The target is a cupin domain-containing protein from Bacteroidota.

Target sequence: MAYRGKRISNPVNKQTIEFVTTAKESDGRMLEMISTWQPHSPKPVEHYHPSQEEVFTVLEGELSVKVSGRQYTLSKGESIHLDAATVHSMWNNSATPVVANWKVFPARRTEYLLEAGMTMAAEGKLNQKGVPSLLRGLMLARKYRKEFRLHRPPYIIQGIVFFLLSPLALFNERFSKHNS

Starting nanobody, numbered sequentially along the chain: QVQLQESGGGLVQAGGSLRLSCTTSGFDFSSYTKSWFRQAPGEEREFVGAIWKSSGYADYADSVKGRFTISRDNAKNTFYLQMNSLKTEDTAVYYCAATPQIVKIIPRPSSWSYWGQGTQVTVSS

Here is the predicted structure of the unmutated complex.
């Protein structure tokens, strides 16, 4: 559960997040964080948020972003506004740390999604590209489909794959909840 | 034909208040992101603040945070800049701007598609 000042880290993508304003504190209107990427962080898979806007403001260093197929570099004091459903990814391509303020509107369950991803990274459940197993990834994608969607493959194909694997995915979900 | 027109500029004493308006036409007001910029003589155009189109949340440059407030009236296709506790350093031509673009790099003026003509604000000591 996120709380003001809580820090979570993902060693796979070299990212640390500190919660500044939680969903509870803002009545669900906003989630605010400080995100730090260590030097030469790996470029993550592209994703989008179907119904949430985002703002990143660079506080220190230079942030590399890819948005709708175009790559940008943001310097200290610059912000990027992303409308809902905008495909993007972010990383640190430089030799110094990057620090950014990160706001999400509305908050929805994004803080829980981020904690789940960081927990999997800490438990060794992500590969070198930051991707969980197919079944675990499908369950997370279904659970958080209103907050997060992978850009590739197309979302309808993702749904078809989930449907075809759903007996195994549902079994694994029930097994994990009962044993954890 | 997209148009933005600022009004409400003028001369005010330091510590005073002023309210700028930006009246818009020619686009769907709620689907554009809106902002205020300013330009002092001999300076580059400086970001003042922006209001997010969906949430209505506003963000501000550090130099004006706590003193300036952006608001909007969707029914009148108008947004505002309330300037309180004005300082002589706030003297500038103030511009409103809007963009339909889904990616906006603030404070870069090139991220904003449409601009007003500007209104002079002068803060005397």
């Amino acid at each position: 559960m996120a709380y003001r000042g809580k820090r979570i880290s993902n060693p796979v993508n070299k990212q640390t997040i500190e919660f500044v304003t939680t969903a509870k504190e803002s009545d669900g209107r906003m989630l605010e964080m400080i995100s730090t990427w260590q030097p030469h962080s790996p470029k993550p898979v592209e994703h989008y948020h179907p119904s949430q806007e985002e703002v990143f403001t660079v506080l220190e260093g230079e942030l590399s972003v890819k948005v709708s197929g175009r790559q940008y570099t943001l310097s200290k004091g610059e912000s990027i506004h992303l409308d809902a459903a905008t495909v993007h990814s972010m990383w640190n391509n430089s030799a110094t740390p990057v620090v950014a303020n990160w706001k999400v509107f509305p908050a929805r369950r994004t803080e829980y999604l981020l904690e789940a991803g960081m927990t999997m990274a800490a438990e060794g459940k992500l590969n070198q590209k930051g991707v969980p197993s197919l079944l675990r990834g499908l369950m997370l994608a279904r659970k958080y489909r209103k907050e997060f969607r992978l850009h590739r493959p197309p979302y309808i194909i993702q749904g078809i794959v989930f449907f075809l694997l759903s007996p195994l995915a549902l079994f694994n979900e029930r097994f994990s909840k009962h044993n954890s | 034909q997209v148009q933005l027109q600022e009004s409400g500029g003028g001369l005010v004493q330091a510590g005073g208040s002023l309210r700028l308006s930006c009246t818009t036409s020619g686009f769907d007001f709620s689907s554009y992101t809106k902002s205020w910029f300013r330009q002092a003589p001999g300076e580059e155009r400086e970001f003042v603040g922006a209001i997010w189109k969906s949430s209505g949340y506003a963000d501000y440059a550090d130099s004006v945070k706590g003193r300036f407030t952006i608001s909007r009236d969707n029914a009148k296709n108008t947004f505002y800049l309330q300037m309180n506790s004005l300082k002589t350093e706030d003297t500038a031509v103030y511009y409103c701007a809007a963009t339909p673009q889904i990616v906006k790099i603030i404070p870069r003026p090139s991220s904003w598609s449409y601009w007003g003509q500007g209104t002079q604000v002068t803060v005397s000591s």

All structures and changes in binding described here are computed predictions, with none measured experimentally.

## Step 1: W52S

The CDR2 mutation W52S scores level with the starting design, which remains the template. The tryptophan rests against target V55, H81 and F105 and hydrogen-bonds to H81. Serine gives up these contacts and bonds to target E53, while binder Y57 reaches target V55 and binder D59 bonds to target H81. These replacements may make up for the missing ring.

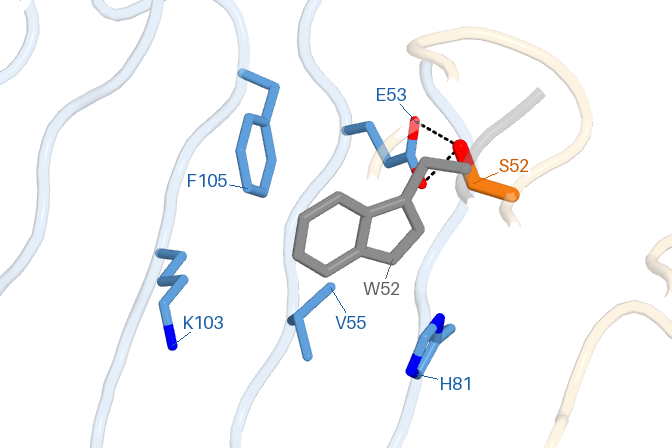
W52S near target E53, V55, H81 and F105, with the old side chain in gray, the new one in orange and target residues in blue. Here and below, any dashes link polar atoms that lie close in one sampled model; only those that persist from model to model count as bonds in the text.

## Step 2: W52K

Lysine at the same position, W52K, gives a large predicted loss, and W52 stays. The variant cannot be placed reliably on the target, so its contacts are unknown. Since serine is tolerated, the likely problem is a long, charged side chain in the partly nonpolar space beside target V55 and F105.

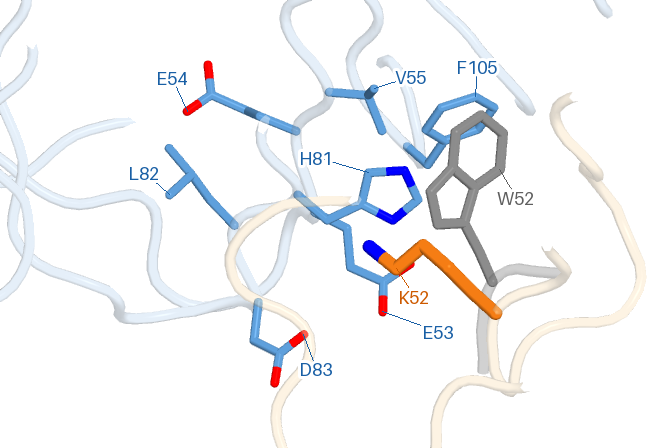
W52K overlaid on the template's pose, with target E53, V55, H81 and F105.

## Step 3: Y57W

Y57W enlarges another CDR2 aromatic, leaves predicted binding essentially unchanged and is not kept. Both rings touch target F105, and tryptophan also reaches target M30. Binder S54 engages target E53 more closely, but binder W52 loses its hydrogen bond to target H81, so the changes may cancel.

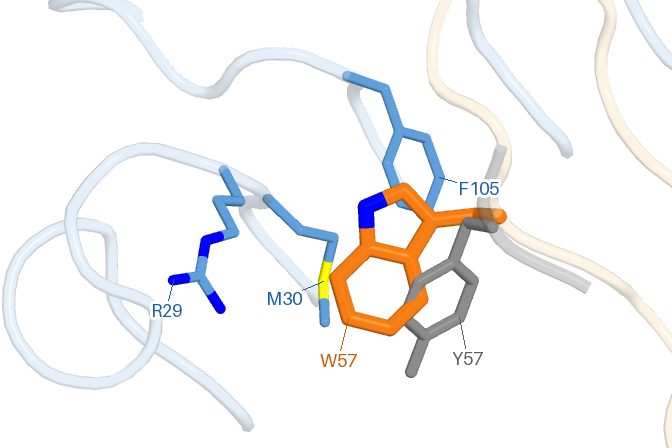
Y57W beside target R29, M30 and F105.

## Step 4: D59A

Removing a CDR2 charge with D59A makes no appreciable difference to the prediction, and the template stands. Neither aspartate nor alanine holds a persistent contact with the target, which is consistent with a minor role here. Elsewhere, binder Y57 picks up target V55 while binder I106 loses side-chain contact with target H81.

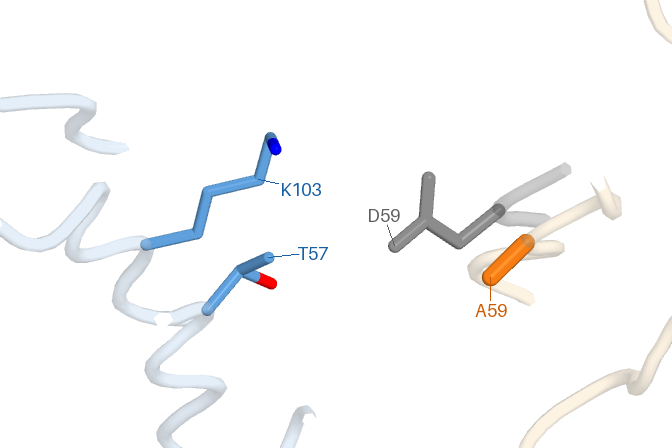
D59A with target T57 and K103.

## Step 5: I106Y

In CDR3, I106Y is expected to bind about as well as the template and is set aside. Either residue forms a backbone hydrogen bond with target S79 and touches target H81. Tyrosine adds contact with S79, and binder K104 gains a hydrogen bond to H81. In exchange, binder W52 loses its bond to H81, and binder V103 loses contact with target Y72.

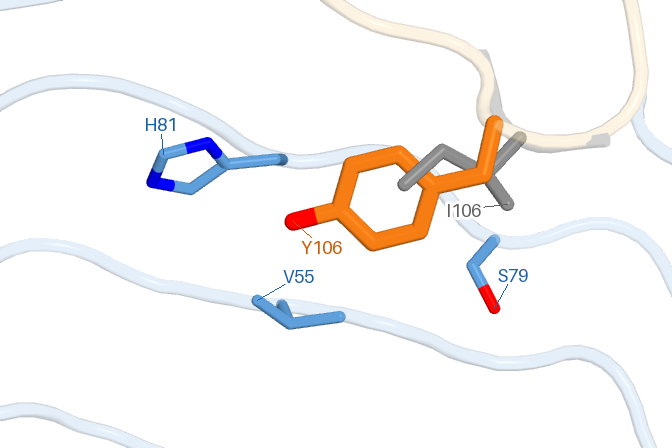
I106Y alongside target V55, S79 and H81.

## Step 6: K104S

The CDR3 mutation K104S brings neither a predicted gain nor a loss, so the template is unchanged. Lysine lies against target H81, pairs with its backbone and forms a salt bridge with target D83. Serine keeps only the backbone bond. The salt bridge therefore seems dispensable, as is common when water competes for the charges.

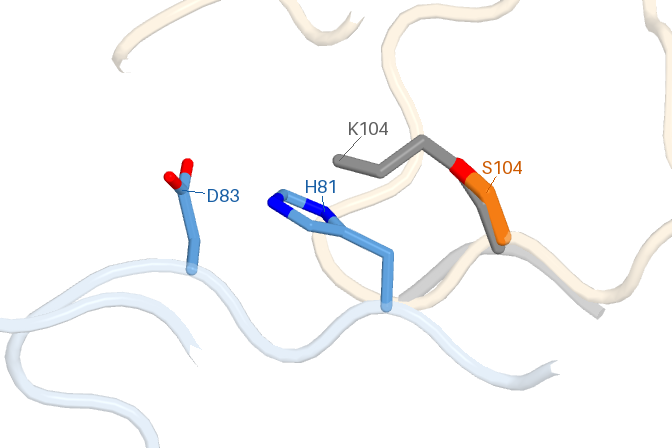
K104S next to target H81 and D83.

## Step 7: K104I

With K104I, the design scores above the template and replaces it. Like serine, isoleucine retains only the backbone bond to target H81, and binder I106 loses its contact with that histidine. The contacts do not explain the gain. One possibility is that beta-branched isoleucine favors the extended backbone shape needed to pair with the target strand containing S79 and H81.

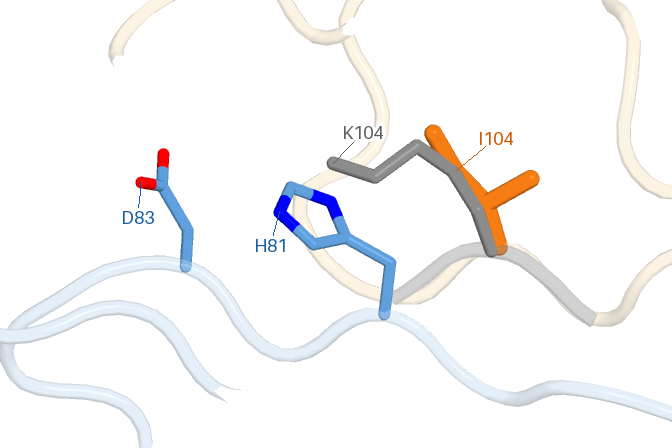
K104I next to target H81 and D83.

## Step 8: I105H

Made on the K104I template, the CDR3 mutation I105H is expected to give a weaker binder and is dropped. Isoleucine sits in a hydrophobic patch formed by target Y72, L74 and I80. Histidine instead touches target E78 and makes a backbone bond to target S79. The binder shifts, gaining some CDR2 contacts but losing hydrogen bonds to target E53 and K103 and to the backbone of target D83. The polar ring probably suits the patch poorly.

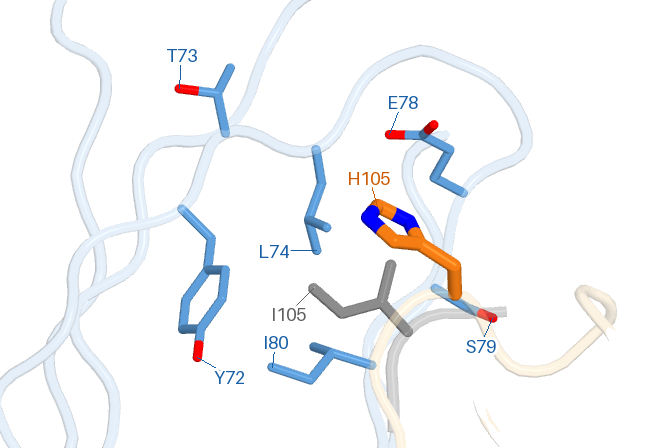
I105H among target Y72, L74, E78, S79 and I80.

## Step 9: V103F

V103F, also in CDR3, produces a large predicted gain, and V103F/K104I becomes the template. Valine contacts target V67, Y72 and I80. Phenylalanine keeps V67 and Y72 and reaches L82 in place of I80. Next door, binder I102 now touches target T86 and forms a backbone hydrogen bond to it. The larger ring appears to fill this hydrophobic site more completely and may help seat the adjoining loop.

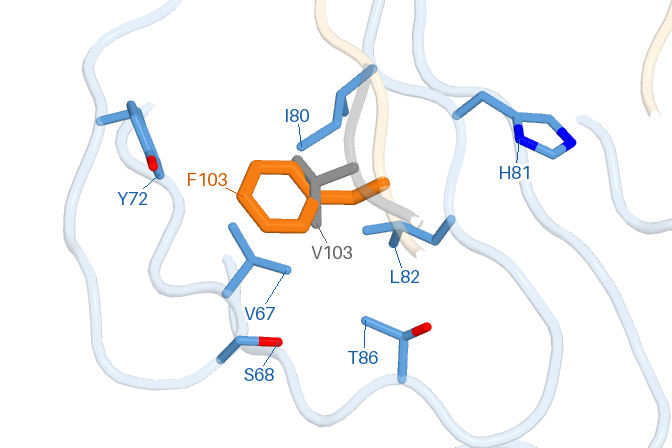
V103F among target V67, Y72, I80, L82 and T86.

## Step 10: I102P

Proline in CDR3, I102P, scores on a par with the template and is not adopted. It preserves the backbone bonds to target D83 and T86 and still touches T86, though it no longer leans on D83. Binder W52 gains contacts with target E53, L82 and D83, while binder S54 loses its backbone bond to E53. Position 102 seems to contribute mainly through its backbone, which can still accept hydrogen bonds when the residue is proline.

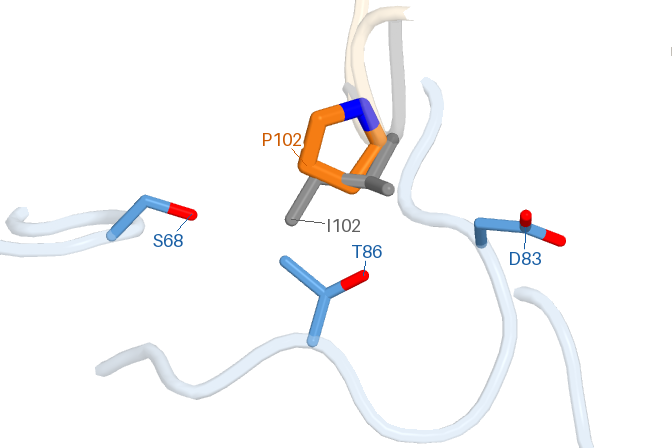
I102P beside target S68, D83 and T86.

## Step 11: Y57E

Back in CDR2, Y57E is a predicted loss, so tyrosine stays. In the current template, Y57 lies across target V55, K103 and F105 and hydrogen-bonds to that lysine. Glutamate keeps only the F105 contact and forms no salt bridge with target K103, despite the opposite charges. Given that tryptophan is tolerated in step 3, this surface appears to favor a broad aromatic side chain.

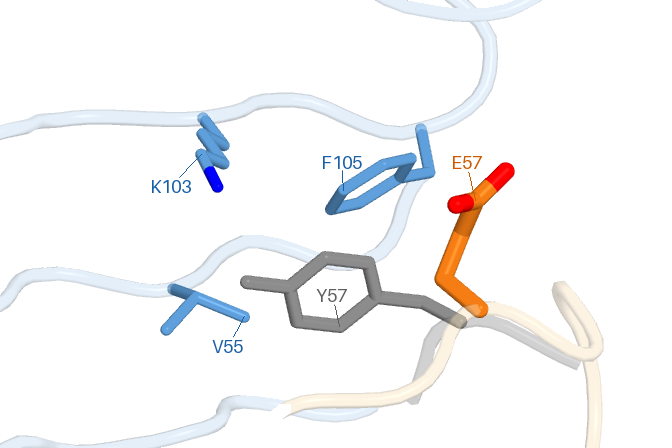
Y57E with target V55, K103 and F105.

## Step 12: F103I

The binder mutation F103I scores far below the template and is discarded. Isoleucine touches target Y72 and I80 but misses V67 and L82, which the ring reaches. Its neighbors suffer too: binder I102 loses its backbone bonds to target D83 and T86, and binder I105 parts from target Y72. With both valine and isoleucine well behind phenylalanine, size and shape probably matter here beyond hydrophobicity alone.

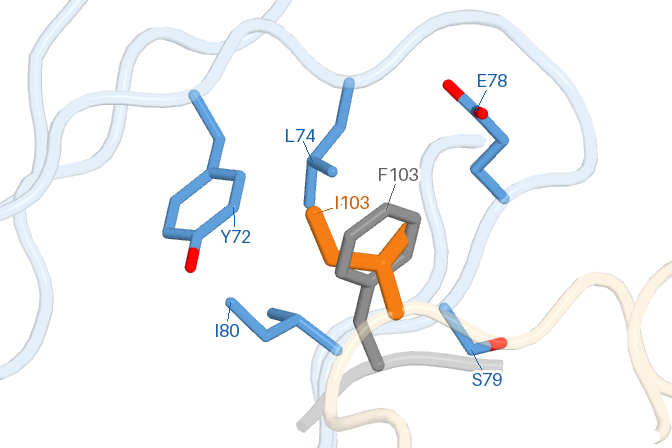
F103I with the template overlaid on the variant's pose, showing target Y72, L74 and I80.

## Step 13: I105Y

I105Y is expected to make a much weaker binder, and I105 is retained. Tyrosine leaves the patch of target Y72, L74 and I80 for target E78, as histidine does. Although some contacts form elsewhere, binder F103 trades target L82 for I80, and binder I102 loses its hold on target T86. A plausible reading is that neither polar ring fits where the compact aliphatic side chain sits.

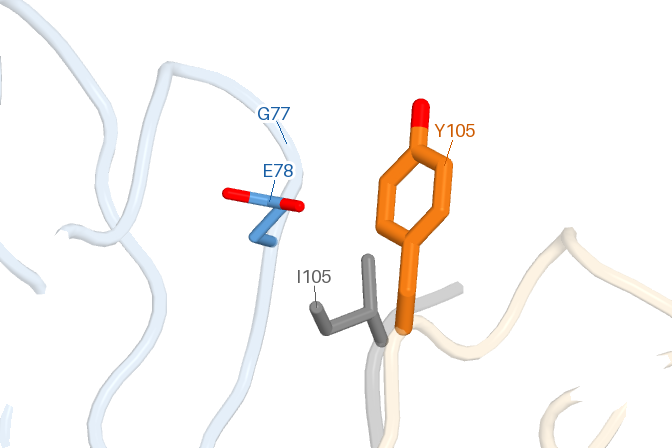
I105Y with the template overlaid on the variant's pose, showing target G77 and E78.

## Step 14: I104N

A predicted loss follows from I104N, so the template keeps isoleucine. Both residues make the same backbone bond to target H81, leaving no explanation in the contacts. Asparagine has a low preference for strand conformations, and lysine and serine also favor them less than isoleucine does. Backbone shape could thus account for all the variants at this position.

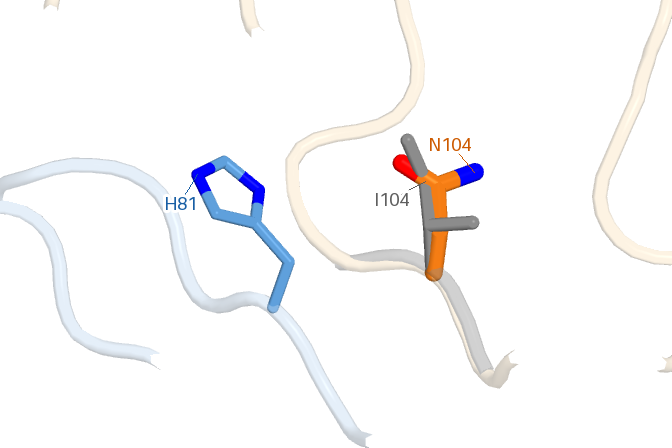
I104N beside target H81.

## Step 15: I106L

The conservative mutation I106L is predicted to be neutral and is not carried forward. Leucine maintains the backbone hydrogen bond to target S79, which is all that isoleucine contributes as a steady contact in this template. Together with I106Y, this suggests some freedom in the side chain as long as the backbone stays paired.

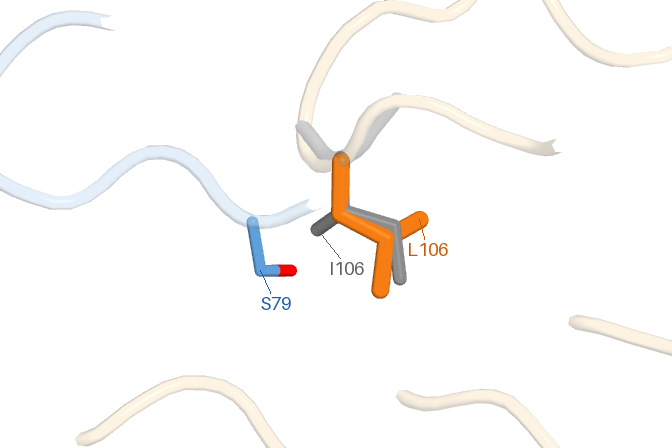
I106L beside target S79.

## The final design

The best design is V103F/K104I, which is expected to be a far stronger binder than the starting nanobody and has a confidently modelled interface.

Final sequence: QVQLQESGGGLVQAGGSLRLSCTTSGFDFSSYTKSWFRQAPGEEREFVGAIWKSSGYADYADSVKGRFTISRDNAKNTFYLQMNSLKTEDTAVYYCAATPQIFIIIPRPSSWSYWGQGTQVTVSS

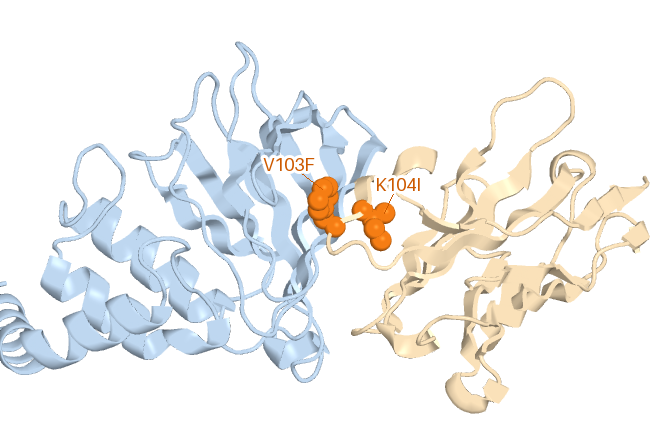
The final complex, with the target in pale blue, the binder in pale orange and the V103F/K104I side chains as orange spheres.

## What this target wants

The predictions favor a CDR3 that runs alongside a target strand, with the backbones of binder residues 102, 104 and 106 bonded to target D83, H81 and S79, respectively. Between them sit the hydrophobic anchors: phenylalanine at 103 against target V67, Y72 and L82, and isoleucine at 105 against target Y72, L74 and I80. Isoleucine is also preferred at 104, perhaps for its strand propensity, while 102 accepts proline and 106 accepts leucine or tyrosine. Binder K53 and R108 form modelled salt bridges with target D83 and E78, though their importance is untested.

In CDR2, the predictions favor an aromatic residue at 57 near target F105 and allow either tryptophan or serine at 52. On the binder, they argue against lysine at 52, glutamate at 57, smaller branched side chains at 103, asparagine at 104 and polar rings at 105.